# Reshaping a nanobody against an EVE domain-containing protein

The starting design is a 123-residue nanobody that finds no well-defined position on its target, an EVE domain-containing protein from Desulfatiglans (possibly a single domain of it). All structures and binding effects here are a prediction model's presumably sensible estimates, and none is measured.

Target sequence: MMKRKPGDVILVYYQDAPAIYARIEAIEPDVKPGWCQVTLLFLSVPSQVVRWILRESYVDGEPFTMGGQAVRLEEVRAAPPATTSEGPAAENGEGRKGSARVIPFKKPT

Starting nanobody: QVQLVESGGGLVQAGGSLRLSCAASGRTVRSLNMAWFRQAPGKEREFVAAVDVFFGTQYADSVKGRFTISRDNAKNTVFLQMNSLKPEDTAVYYCAATYDVDDYSDEEYFAYWGQGTQVTVSS

A model of the two together, with the target as the first chain:
């Protein structure tokens, strides 16, 4: 069972360096068993739709090659809002899930 | 559907240069991995060069240092700059494209092909 699904955001690594963020737009079976037609929205300016044919394991993050070049897809996770201070987390409340919490930028010293 | 049109072929003396172009049209053409292949008379078609969507390149040993592949996504065009041409480079040059992420030196992975452009290098 694949872990990744449409709506997920990933970071594409190319030659072991981060290359571009993408959102998965669609994952559809390919005629080859175990392969998927994957539609990605590359989050450049302007954004660009890309379609790749990938093994299911590649979509979940197993490294692969593109014309001999190393590629992998890494899950993108947001840092929790309170990790920078180790102070009490705002989730002390009853579980009101504030998805739109504003996180102030740290100013360099 | 993707369409590929090559141009820039012709007759050139040995030691000369040519620049081939391949214009791609259709949907999602910027996501294509692109390659040049060539076929001399009586020979199998052989890989020349490829460029992926991240501008990574791959070359056949016989052309390394002499040929340069590049792409211009604003024009949906791939170029092959051919320098220090030899009579052995005489062939029909084909542009090819794929969405697959496999080994681009193998023509089996290319779904779309142009009609080819003749390059003739005289001695």
């Amino acid at each position: 069972m694949m872990k990744r699904k449409p709506g997920d955001v990933i970071l594409v690594y190319y030659q072991d360096a981060p290359a571009i963020y993408a959102r998965i737009e669609a994952i559809e079976p390919d005629v080859k068993p175990g392969w998927c037609q994957v539609t990605l929205l590359f989050l450049s300016v302007p954004s660009q739709v890309v379609r790749w044919i990938l093994r299911e394991s590649y979509v979940d993050g197993e490294p692969f090659t593109m014309g001999g070049q190393a590629v992998r897809l890494e899950e993108v996770r947001a840092a929790p809002p309170a990790t920078t201070s180790e102070g009490p987390a705002a989730e002390n409340g009853e579980g009101r899930k504030g998805s739109a919490r504003v996180i102030p930028f740290k100013k360099p010293t | 559907q993707v369409q590929l049109v090559e141009s820039g072929g012709g007759l050139v003396q040995a030691g000369g240069s040519l620049r081939l172009s391949c214009a791609a049209s259709g949907r999602t053409v910027r996501s294509l991995n692109m390659a040049w292949f060539r076929q001399a008379p009586g020979k199998e078609r052989e890989f020349v060069a490829a460029v992926d969507v991240f501008f990574g390149t791959q070359y056949a040993d016989s052309v390394k240092g002499r040929f340069t592949i590049s792409r211009d996504n604003a024009k949906n065009t791939v170029f092959l700059q051919m320098n220090s041409l030899k009579p052995e480079d005489t062939a029909v040059y084909y542009c090819a494209a794929t969405y697959d992420v496999d080994d681009y030196s193998d023509e089996e992975y290319f779904a779309y092909w142009g009609q080819g452009t003749q390059v003739t290098v005289s001695s």

Numbering runs sequentially along each chain rather than following an antibody scheme. Substitutions fall in the binding loops CDR1, CDR2 and CDR3. Each candidate is made from, and compared with, the incumbent: the best design so far.

## R30K/F54L

This pair gives a predicted loss. It keeps a positive charge in CDR1 and trades an aromatic ring for a smaller hydrophobic group in CDR2. Neither design docks reliably, so contacts cannot explain the difference.

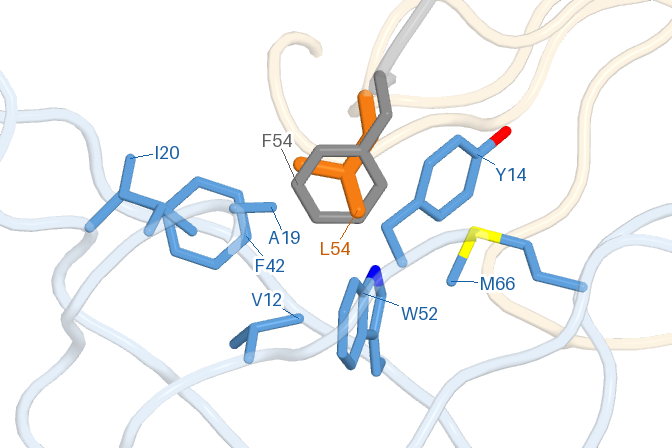
F54L near target Y14, F42 and W52, with the old side chain gray, the new one orange and target residues blue. These views use one predicted model apiece and draw its polar contacts as dashes; a bond that most other predictions lack is treated as absent in the text.

## D100N/Y104D

These CDR3 substitutions are predicted to destabilize the complex. They move a negative charge along the loop and remove an aromatic ring, but with placement still uncertain, the cause stays open.

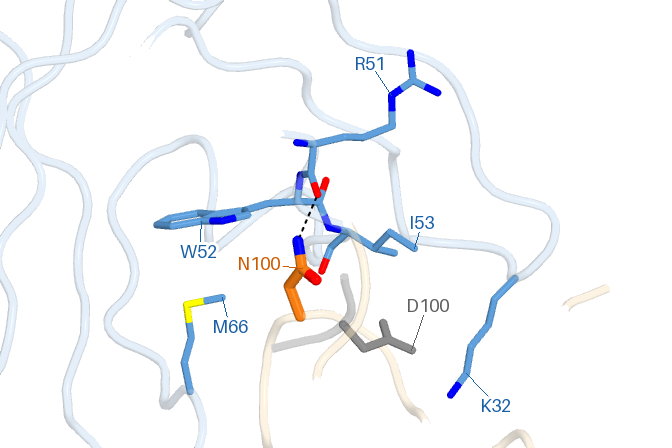
D100N with target K32, R51, W52 and I53.

## F55G/Q58N/D100W

Together these bring a large predicted gain, and the candidate becomes the incumbent. The nanobody now sits in a definite position. In CDR3, W100 rests against target K32, W35 and I53. In CDR2, N58 grazes target G67, while G55 has no consistent partner.

Tryptophan plausibly suits this patch better than aspartate, since its broad ring can cover aromatic and aliphatic groups, including a lysine's hydrocarbon stem. Glycine may also let CDR2 bend differently, so the credit belongs to the set.

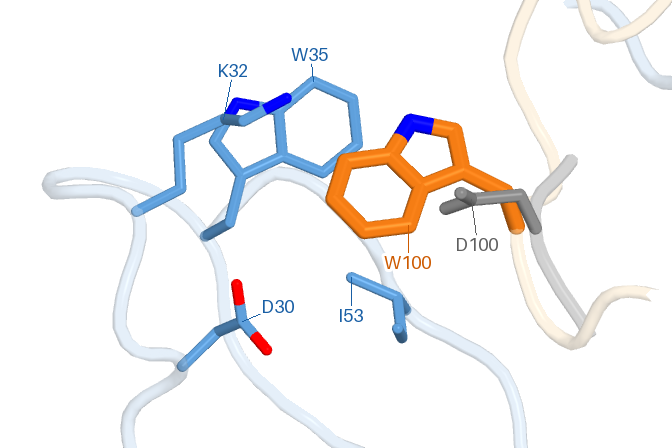
D100W with target D30, K32, W35 and I53.

## R30Q/D52L

The result is a large predicted loss. In the incumbent, R30 lies against target Q48 and hydrogen-bonds to it through the backbone. D52, in CDR2, hydrogen-bonds to target Y14 and touches M66. Leucine cannot make that side-chain bond, which may be why the candidate no longer docks clearly.

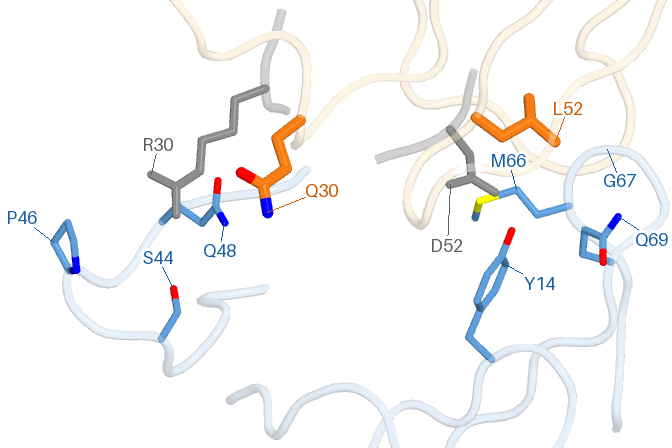
D52L and R30Q with target Y14, Q48 and M66.

## G56L/W100G

This candidate is predicted to destabilize the complex greatly, and its placement becomes uncertain. W100G removes the ring that covers target K32, W35 and I53. G56L adds bulk where the CDR2 backbone hydrogen-bonds to target Y14. Either could be responsible.

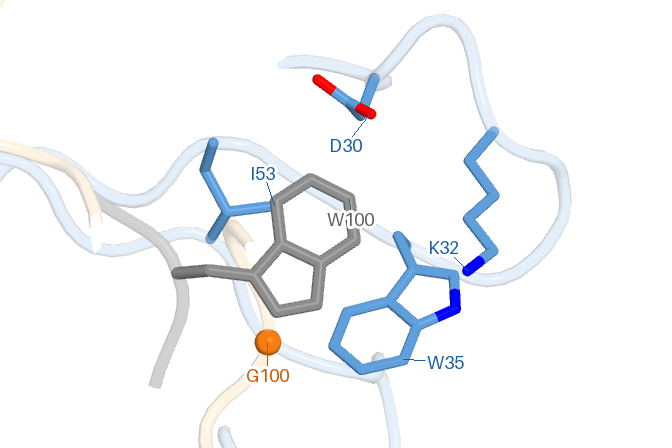
W100G with target K32, W35 and I53.

## W100N/D102Y

A large predicted loss follows. N100 still reaches target I53 but gives up K32 and W35. The incumbent's D102 sits against target W35 and Y58 and hydrogen-bonds to the latter, whereas Y102 only brushes target T65, M66 and G67. Both CDR3 positions thus let go of W35, a likely source of the loss.

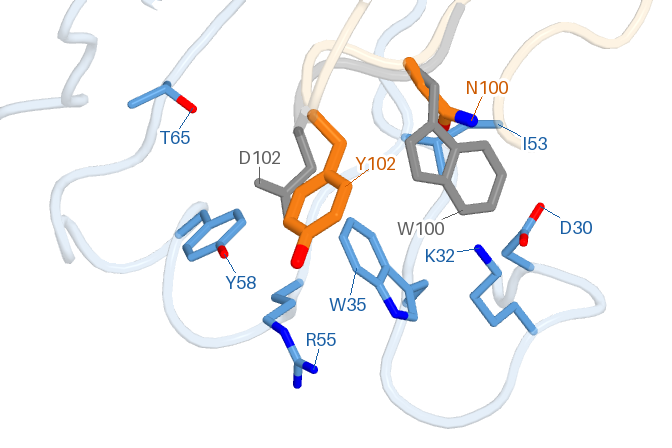
D102Y and W100N with target W35, I53, Y58 and T65.

## V53S/V101T/Y104R

These three are predicted to destabilize the complex. In CDR2, V53's contact with target W52 fades to a light touch with serine. In CDR3, T101 keeps target W52, L54 and F64 but loses M66, and R104 abandons the tyrosine's contacts with target M66 and G67.

Elsewhere, binder R30 stops lying against target Q48. New hydrogen bonds join binder T101 and S31 to the backbones of target I53 and R51, respectively, but apparently do not repay the lost hydrophobic contact.

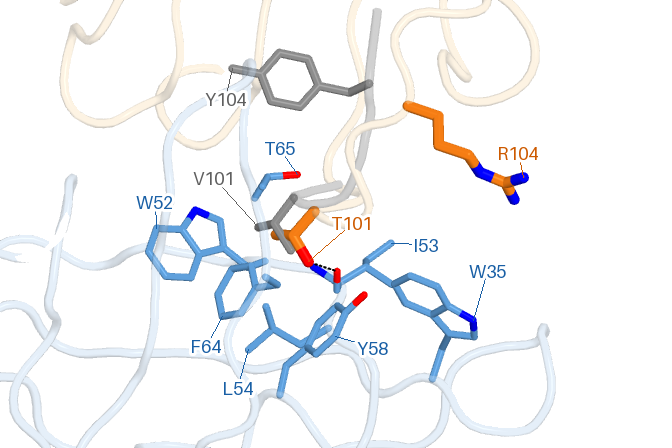
V101T and Y104R with target W52, I53, L54 and F64.

## T57W/Y104G

Here the outcome is a predicted loss. In CDR2, W57 retains threonine's backbone hydrogen bond to target Q69. G104 merely skims target G67, where tyrosine covers both M66 and G67. Losing that cover is the likelier cause, although the pair does not isolate it.

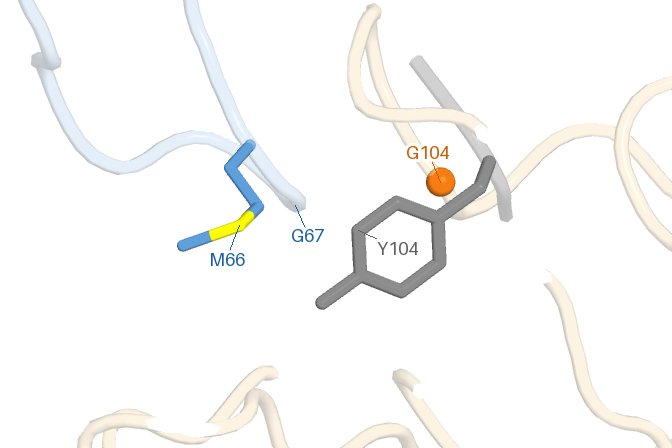
Y104G with target M66 and G67.

## R30Q/D102E

Predicted binding is essentially unchanged, and the incumbent stays. Q30 still touches and hydrogen-bonds to target Q48, while the longer E102 reproduces aspartate's contacts with target W35 and Y58. Since R30Q is tolerated here, D52L becomes the main suspect in the earlier R30Q/D52L loss.

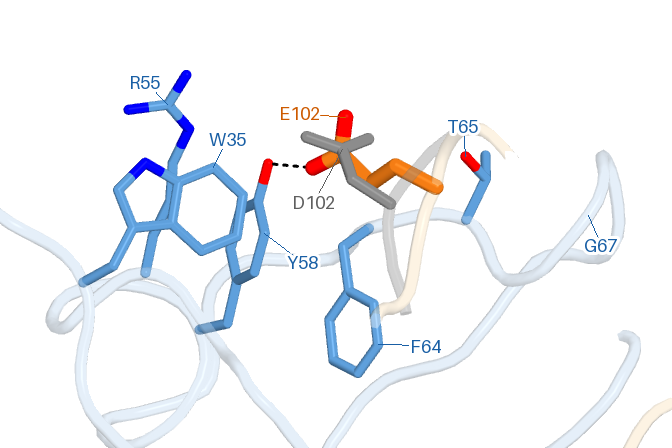
D102E with target W35, R55 and Y58.

## T57R/Y99F

This pair is about neutral in the prediction and is not carried forward. In CDR3, F99 preserves tyrosine's contacts with target R51 and I53, including the backbone-to-backbone hydrogen bond with I53, so the hydroxyl seems dispensable. R57 loses the bond to target Q69, perhaps offset by a new one from binder N58 to the backbone of target G67.

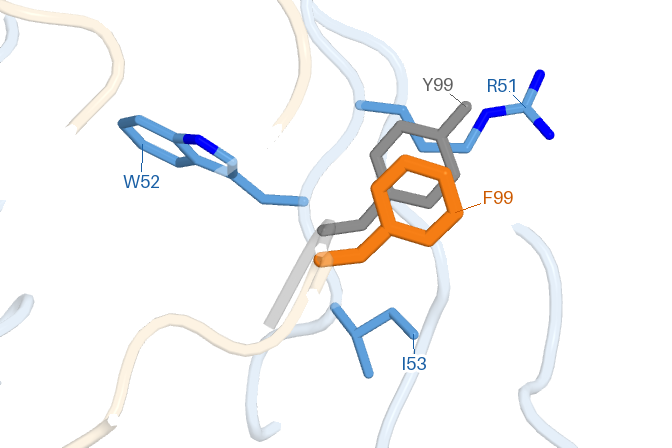
Y99F with target R51, W52 and I53.

## S31N/D52Q

The two substitutions produce a large predicted loss, leaving no dependable docking position. In the incumbent, CDR1's S31 nestles against target V50, and D52 bonds to target Y14. Both replacements can hydrogen-bond, but both are larger, and glutamine lacks aspartate's charge. Polarity alone appears insufficient at one or both sites.

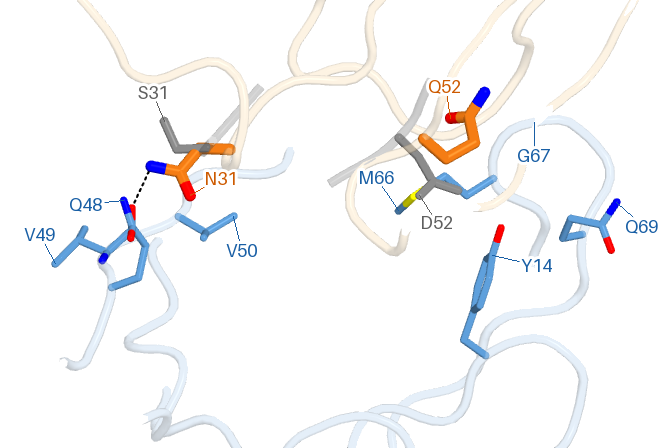
S31N and D52Q with target Y14, V50 and M66.

## D52Y/V101Y

These tyrosines are predicted to destabilize the complex severely, and the nanobody has no settled placement. The incumbent's V101 fits among target W52, L54, F64 and M66, a hydrophobic cluster that may lack room for a ring. D52Y also replaces the compact partner of target Y14, so the blame cannot be divided.

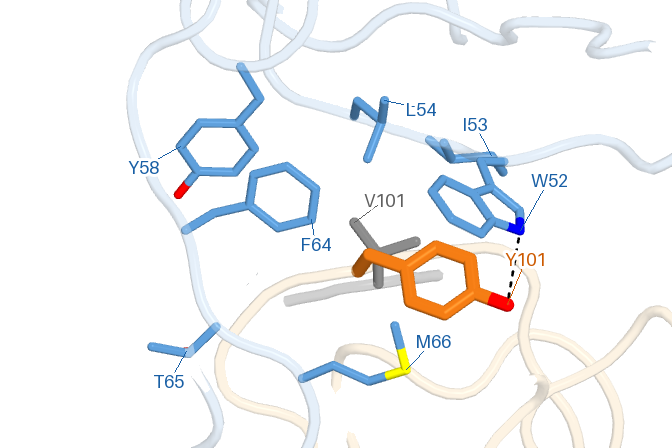
V101Y with target W52, L54, F64 and M66.

## Y99R/D102E

This combination yields a predicted gain and becomes the incumbent. R99 keeps tyrosine's contacts with target R51 and I53, backbone bond included, and also reaches Q37. E102 holds on to target W35 and Y58 while adding a salt bridge to R55. Binder V53 and V101 pick up target F42 and Y58, respectively.

Long, flexible side chains seem to reach extra polar partners without surrendering existing contacts. However, D102E alongside R30Q shows neither a gain nor this salt bridge, so the benefit may come from R99 or from the pairing.

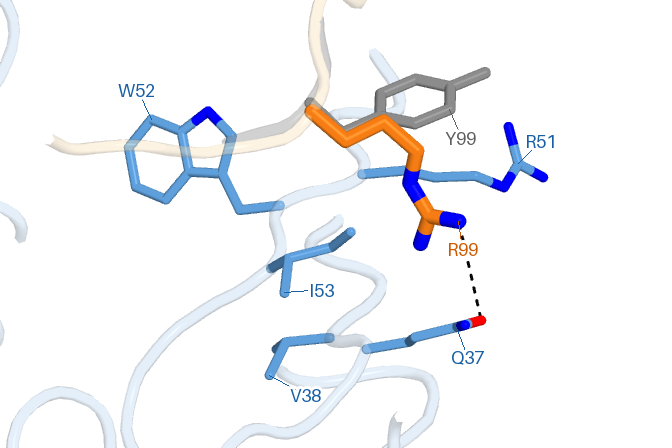
Y99R with target Q37, R51 and I53.

## F54Y/G56L

A large predicted loss results, and docking becomes unreliable. The incumbent's F54 is surrounded by target V12, Y14, A19, I20, F42, W52 and M66. A hydroxyl could be costly to bury in so hydrophobic a pocket. Yet G56L, which may disturb the backbone bond to target Y14, also appears in an earlier large loss and could suffice alone.

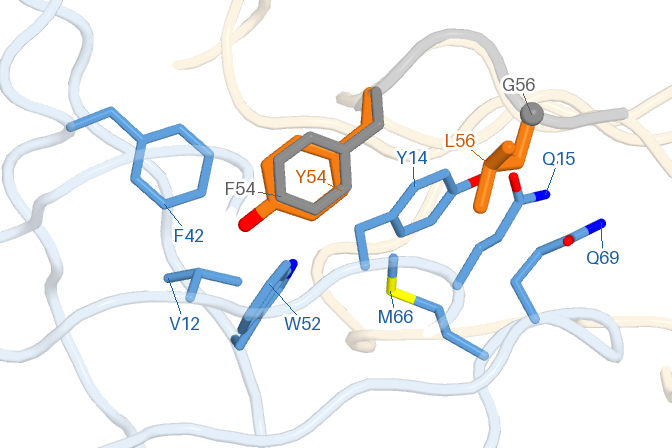
F54Y and G56L laid onto the incumbent's pose, with target Y14, F42, W52 and M66.

## S31N/G56W/R99W

This trio is predicted to destabilize the complex sharply, with no clear binding position left. In the incumbent, S31 bonds to the backbone of target V49, G56's backbone bonds to target Y14, and R99 lies along target Q37, R51 and I53. All three replacements add bulk, so crowding is plausible but cannot be pinned to one site.

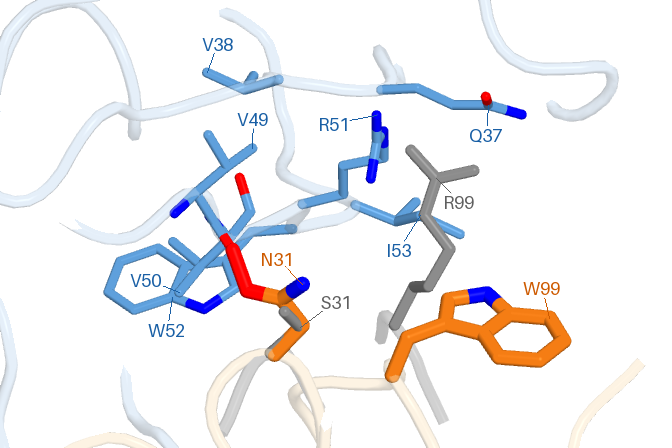
R99W and S31N with target Q37, V49, R51 and I53.

## D103G/Y104L

The candidate delivers a predicted gain and takes over as incumbent. L104 covers target M66 and G67 as tyrosine does, and position 103 has no lasting target contact before or after. Binder V101 gains a backbone-to-backbone hydrogen bond with target I53, while binder S31, V53 and F54 lose their links to target V49, F42 and A19, respectively.

These mixed changes do not clearly explain the gain. Glycine's flexibility or leucine's shape may help CDR3 settle against the target strand.

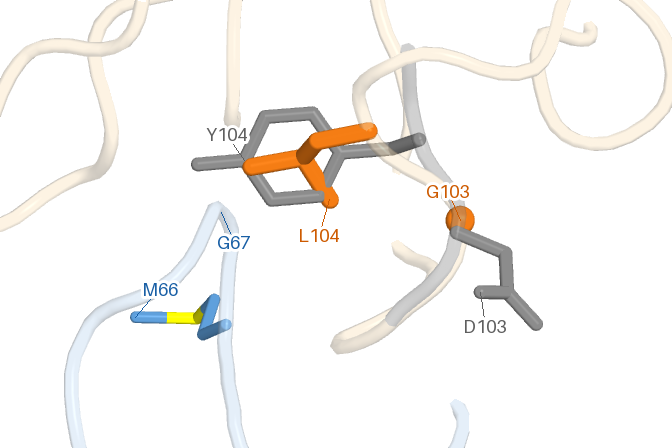
Y104L and D103G with target M66 and G67.

## The resulting design

The best design overall carries F55G/Q58N/Y99R/D100W/D102E/D103G/Y104L. It shows a large predicted gain over the start, with a confidently modelled interface.

Final nanobody: QVQLVESGGGLVQAGGSLRLSCAASGRTVRSLNMAWFRQAPGKEREFVAAVDVFGGTNYADSVKGRFTISRDNAKNTVFLQMNSLKPEDTAVYYCAATRWVEGLSDEEYFAYWGQGTQVTVSS

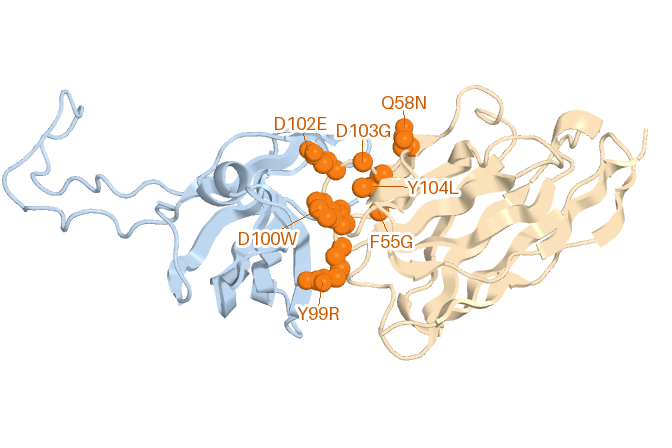
The whole final complex, with the target pale blue, the binder pale orange and side chains that differ from the start as orange spheres.

## What this target wants from a binder

The predictions favor hydrophobic contact with the target's strands, bordered by well-placed polar groups. In CDR3, that means a broad aromatic at 100 against target K32, W35 and I53, a compact hydrophobic residue at 101 among target W52, L54, F64 and M66, and nonpolar cover at 104 over target M66 and G67. The backbones of binder 99 and 101 pair with target I53. Arginine at 99 and glutamate at 102 are favored together, reaching target Q37 and R55.

In CDR2, the favored designs keep F54 in its hydrophobic pocket, V53 against target W52, and both D52 and the G56 backbone bonded to target Y14. They also carry G55 and N58, whose separate contributions are unknown. In CDR1, a small S31 sits beside target V50. Binder positions 30 and 57 appear more tolerant.

The predictions argue against replacing D52, enlarging S31 or G56, shrinking W100, or trading hydrophobic contacts at 53, 101 and 104 for polar groups. Because every candidate changes several residues, each of these preferences remains an inference.